Designing an antibody against an Actinomycetes DUF4242 protein

The surface this antibody covers is a stretch of helix and loop beside several strands, mixing hydrophobic side chains with a few charged ones. It belongs to a DUF4242 domain-containing protein from Actinomycetes, possibly a single domain of it.

Target sequence: MPRMVITHDVVEIERWLKGKDERAAALGAVGSDVTDFVAADGSTRIAVSATIHDRAALQALIDAPPPEVLAQMESHGVVPPLTVYVEQ

Starting antibody Fv: VH: EVQLVQSGAEVKKPGASVKVSCKASGYTRTIGAIHWVRQAPGQGLEWIGGISAGWGMAFYRRKFQGRVTMTADTSTSTVYMELSSLRSEDTAVYYCARRNLPIEYPLDYWGQGTLVTVSS VL: DVQVTQSPSSLSASVGDRVTITCRSSQSVEDSKGNKYLSWYLHKPGKAPQLLIYEASNLFSGVPDRFSGSGSGTDFTLTISSLQPEDFATYYCQQESLLYYTFGQGTKVEIK

Every structure and outcome here is computed, and none is measured at the bench. The prefixes H: and L: mark the heavy and light chains, each numbered sequentially, while target residues have no prefix. Each design is made from the best so far, the incumbent, and compared with it.

What happens with S to D at position H:52 and G to R at H:56?

Prediction: The design underperforms heavily in silico. H:S52 hydrogen-bonds to the backbone of I62 and D63, and H:G56 pairs backbone to backbone with L82. The mutant cannot be placed reliably, perhaps because larger, charged residues fit poorly so near the target's main chain.

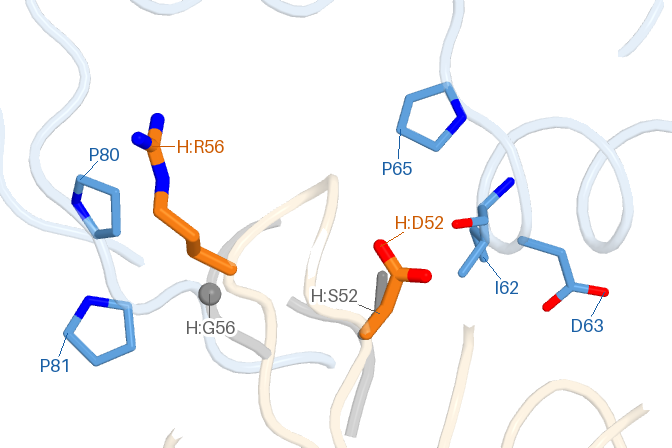
S to D at H:52 and G to R at H:56, with old side chains gray, new ones orange, and target residues I62, D63, P65, P80 and P81 blue. Throughout, dashed lines are the polar contacts of just the one model drawn; the description keeps to bonds found in a majority of the models.

What about S to K at H:52 with E to R at L:96?

Prediction: The predicted effect is strongly negative. The mutations replace the same serine and a glutamate joined to R55 by a backbone hydrogen bond. No dependable complex emerges, though the new arginine might repel R55.

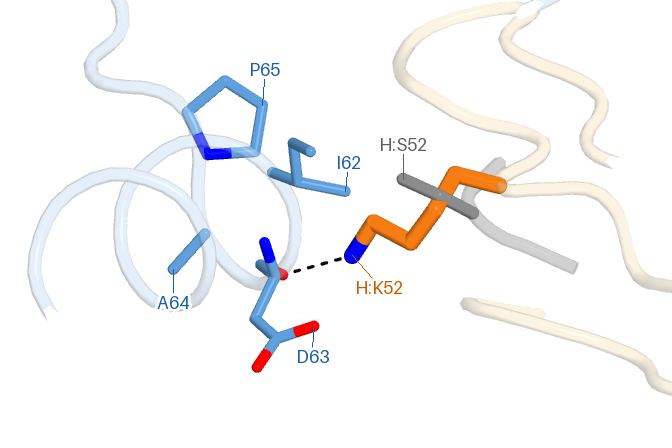
S to K at H:52, beside I62, D63, A64 and P65.

How do S to N at H:52, R to N at H:99 and L to F at H:101 fare?

Prediction: They underperform in silico. H:R99 rests against Q59 and forms a salt bridge with D63, which neutral asparagine cannot do, while H:L101 only grazes D63 and A64. The new contacts are too uncertain to read.

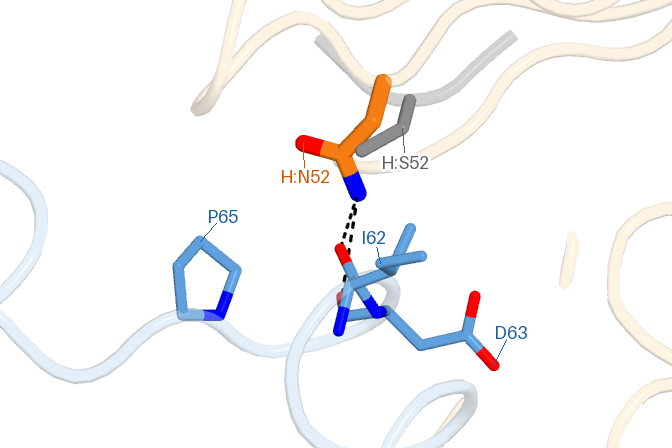
S to N at H:52, near I62, D63 and P65.

What follows from W to Y at H:55 and I to V at H:103?

Prediction: The predicted effect is neutral, and the incumbent stays. H:W55 lies against L61, I62, P65, V69, M73 and L82 and bonds to the target backbone. Tyrosine gives up that bonding but meets L70, M73, P80 and L82, which may compensate. H:103 trades A56 for Q59 and keeps A60.

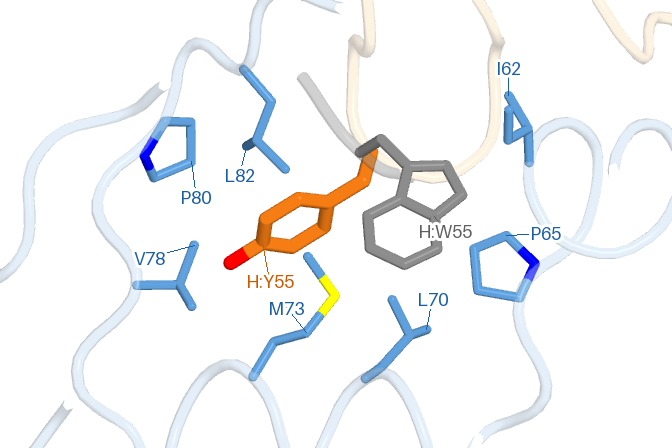
W to Y at H:55, among I62, P65, L70, M73, P80 and L82.

And A to I at H:33 with L to Y at H:101?

Prediction: This design outperforms in silico and becomes the incumbent. H:33 loses its backbone bond to D63 but now touches both I62 and D63. H:Y101 settles against A60, D63 and A64, and H:A58 gains a backbone bond to V84. The larger side chains plausibly fill spare room, though neither can be credited alone.

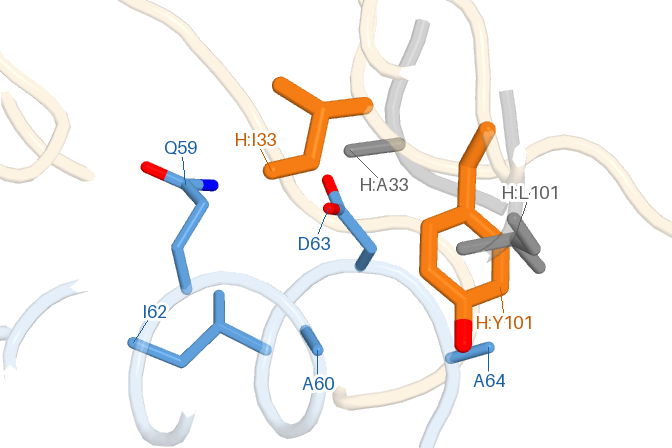
A to I at H:33 and L to Y at H:101, with Q59, A60, I62, D63 and A64.

What do I to V at H:33, M to K at H:57 and R to N at H:99 do?

Prediction: A large negative effect is predicted. H:M57 sits against I62, L82 and V84, a hydrophobic patch likely to disfavor lysine's charge, and asparagine cannot keep the D63 salt bridge. The mutant's placement is unresolved.

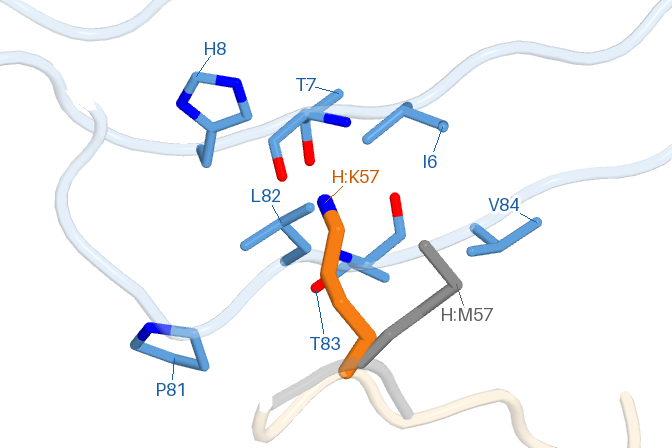
M to K at H:57, overlaid on the incumbent's complex near I6, L82 and V84.

How about A to T at H:58, R to M at H:99 and S to D at L:97?

Prediction: The design underperforms in silico. H:T58 keeps the backbone bonds to L82 and V84, and L:D97 gains a salt bridge to R55, but H:M99 only brushes Q59 and D63. The new bridge apparently does not repay the one lost at D63.

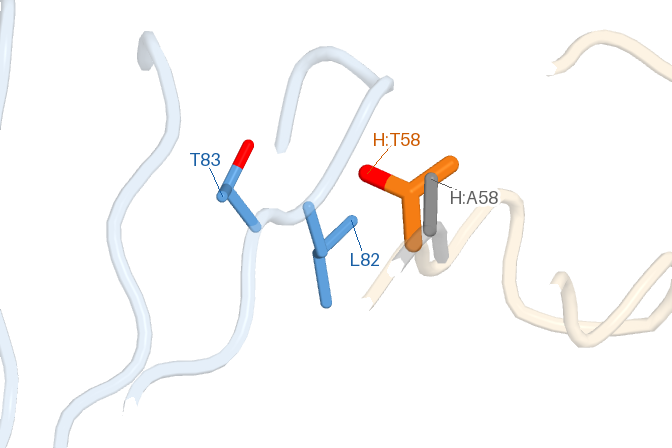
A to T at H:58, beside L82 and T83.

What comes of E to S at H:104 and L to F at L:98?

Prediction: Little changes in silico, and neither mutation is kept. Serine removes a negative charge near D63, and phenylalanine meets R55, L58 and V86 just as leucine does. Any relief from repulsion may be offset by losses elsewhere, including the contact of H:Y101 with A60.

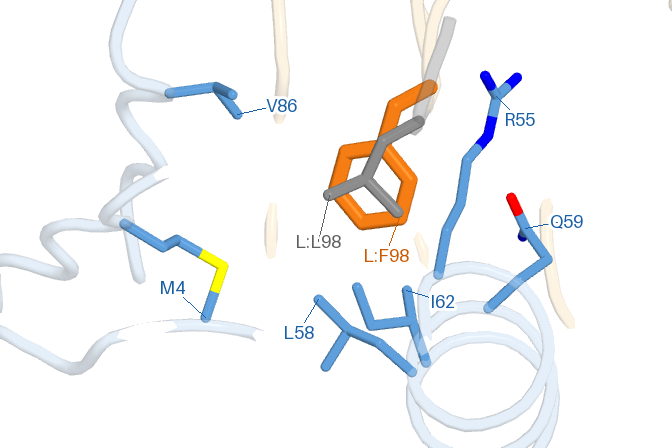
L to F at L:98, near R55, L58 and V86.

What of G to T at H:54, I to P at H:103 and Y to D at L:37?

Prediction: The predicted effect is positive, making this the incumbent. H:T54 leans on P65, which glycine scarcely reaches. H:103 has no stable contact before or after, and L:37 lets go of R55. Elsewhere, L:S32 and L:S97 gain hydrogen bonds to D54 and R55 respectively, while H:I33 loosens and H:S52 loses its bond to I62. The gain may reflect this wider resettling.

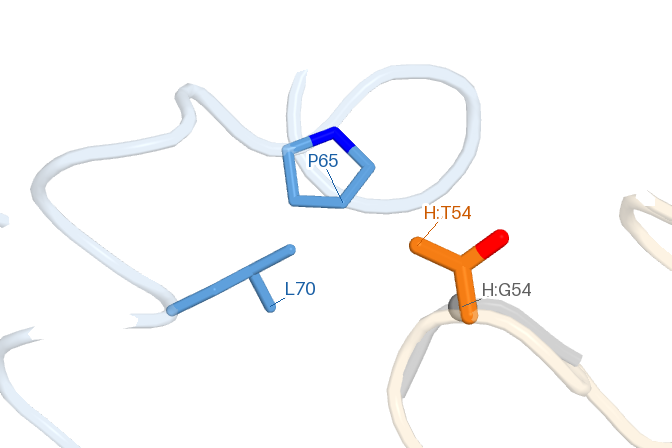
G to T at H:54, with P65 and L70.

What happens with G to E at H:56, E to N at L:96 and Y to P at L:100?

Prediction: In silico, the design underperforms by a wide margin. H:G56 bonds to the L82 backbone, L:E96 skims Q59, and L:Y100 covers V86. The mutant has no trustworthy arrangement, possibly because losing glycine or adding proline distorts these loops.

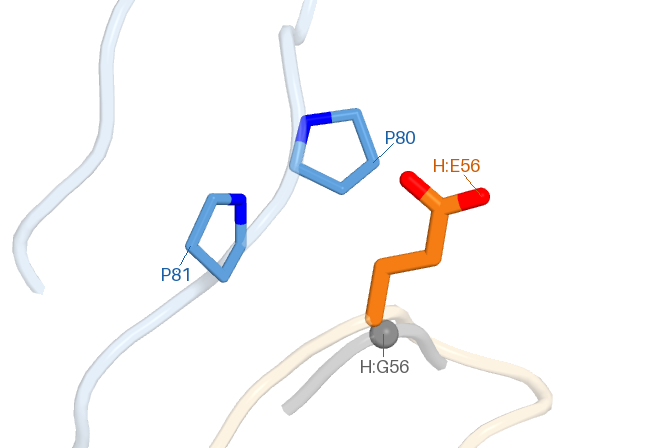
G to E at H:56, overlaid on the incumbent's complex beside P80 and P81.

How do A to E at H:58, F to M at H:59 and Y to K at H:101 fare?

Prediction: Their predicted effect is sharply negative. H:58 loses its backbone bonds to L82 and V84, H:59 its faint touch on V84, and H:101 its hold on D63 and A64. Weakening separate parts of the interface together probably explains the drop.

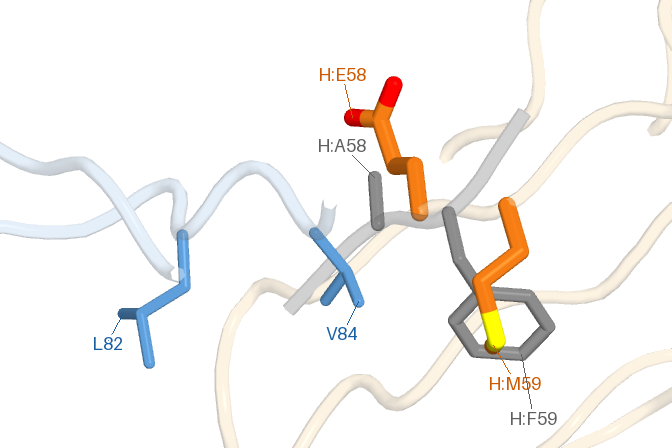
A to E at H:58 and F to M at H:59, beside L82 and V84.

What about I to H at H:33, W to V at H:55 and L to Y at L:99?

Prediction: The design greatly underperforms in silico. H:I33 makes only glancing contact, but H:W55 spans a hydrophobic patch including I62, which L:L99 also touches. Without a credible model of the mutant complex, the cause stays open.

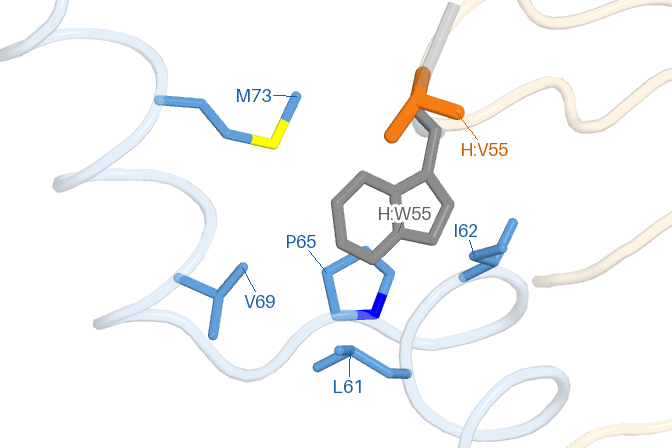
W to V at H:55, among L61, I62, P65, V69 and M73.

And if W to V at H:55 comes with I to N at H:33 and K to H at L:33?

Prediction: The design roughly ties in silico, and the incumbent stays. Valine reaches only P65 and M73, but new hydrogen bonds from H:N33 to D63 and L:H33 to D54 may compensate. Valine alone therefore seems insufficient to explain the previous drop.

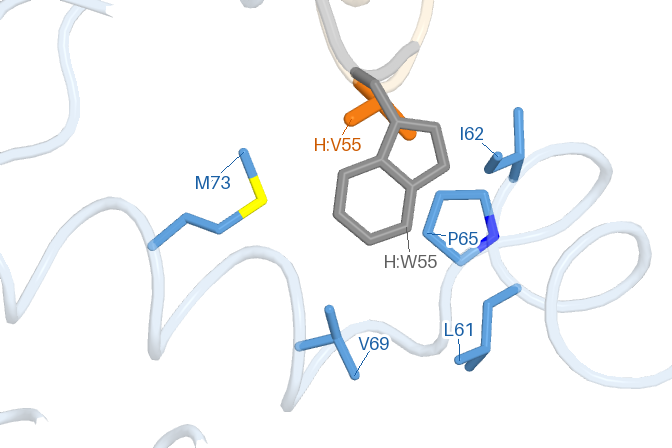
W to V at H:55, shown with L61, I62, P65, V69 and M73.

What follows from H to T at H:35 and R to F at H:99?

Prediction: The predicted effect is large and negative. H:35 has no lasting contact in either form. The antibody sits differently, with H:F99 against A71 and its D63 salt bridge gone, suggesting that arginine helps set the orientation.

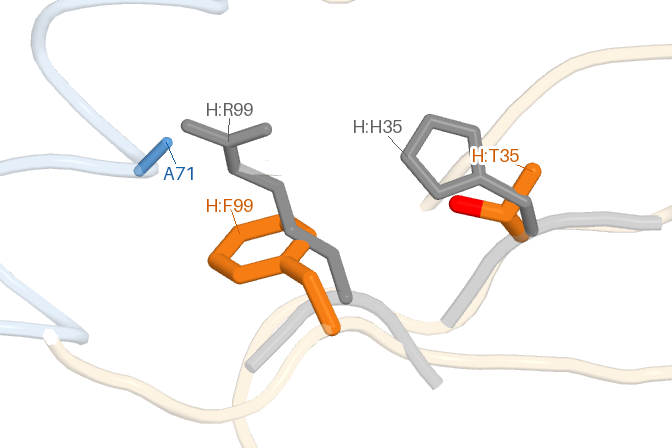
H to T at H:35 and R to F at H:99, with A71 drawn and the incumbent overlaid on this design's complex.

What do Y to L at H:101 and D to Y at L:37 do?

Prediction: These reversions underperform severely in silico. L:Y37 regains R55, but H:L101 hardly reaches D63 and A64, and H:A58 loses its backbone bonds. Since earlier incumbents carry L:Y37, the loss of H:Y101 is the likelier cause, though it is not isolated.

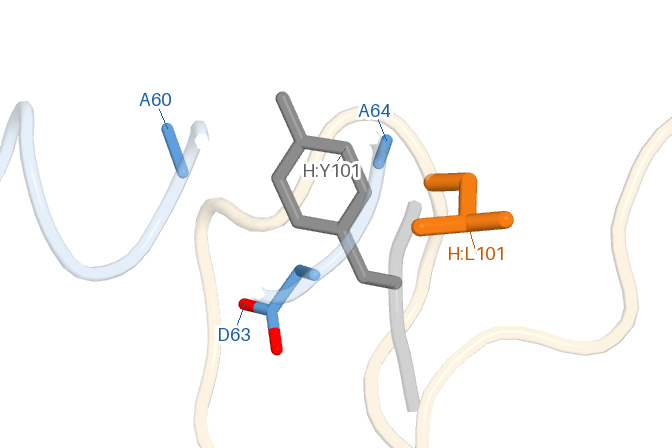
Y to L at H:101, near A60, D63 and A64.

The best design overall carries A to I at H:33, G to T at H:54, L to Y at H:101, I to P at H:103 and Y to D at L:37. It far outperforms the start in silico, and its interface is predicted with moderate confidence.

Final sequence: VH: EVQLVQSGAEVKKPGASVKVSCKASGYTRTIGIIHWVRQAPGQGLEWIGGISATWGMAFYRRKFQGRVTMTADTSTSTVYMELSSLRSEDTAVYYCARRNYPPEYPLDYWGQGTLVTVSS VL: DVQVTQSPSSLSASVGDRVTITCRSSQSVEDSKGNKDLSWYLHKPGKAPQLLIYEASNLFSGVPDRFSGSGSGTDFTLTISSLQPEDFATYYCQQESLLYYTFGQGTKVEIK

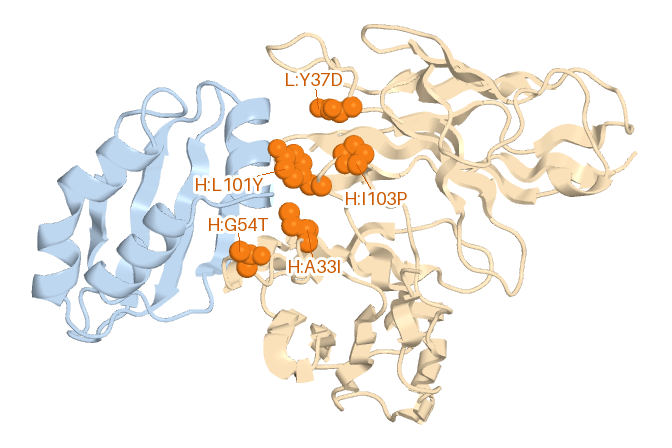
The whole final complex, with the target pale blue, the antibody pale orange and the side chains that differ from the start as orange spheres.

So what does this target want? The predictions favor a positive arginine at H:99 paired with D63, and an aromatic tyrosine at H:101 over D63 and A64. They favor small residues at H:56 and H:58, whose backbones pair with the strand carrying L82 and V84. Hydrophobic side chains suit H:55, H:57, L:98 and L:99, with some latitude at H:55 and L:98, while threonine at H:54 meets P65 and polar light-chain residues meet D54 and R55.

The predictions disfavor replacing H:R99 or H:Y101, enlarging H:S52, and putting charge at H:56 through H:58. Because every design combines mutations, each of these preferences remains an inference.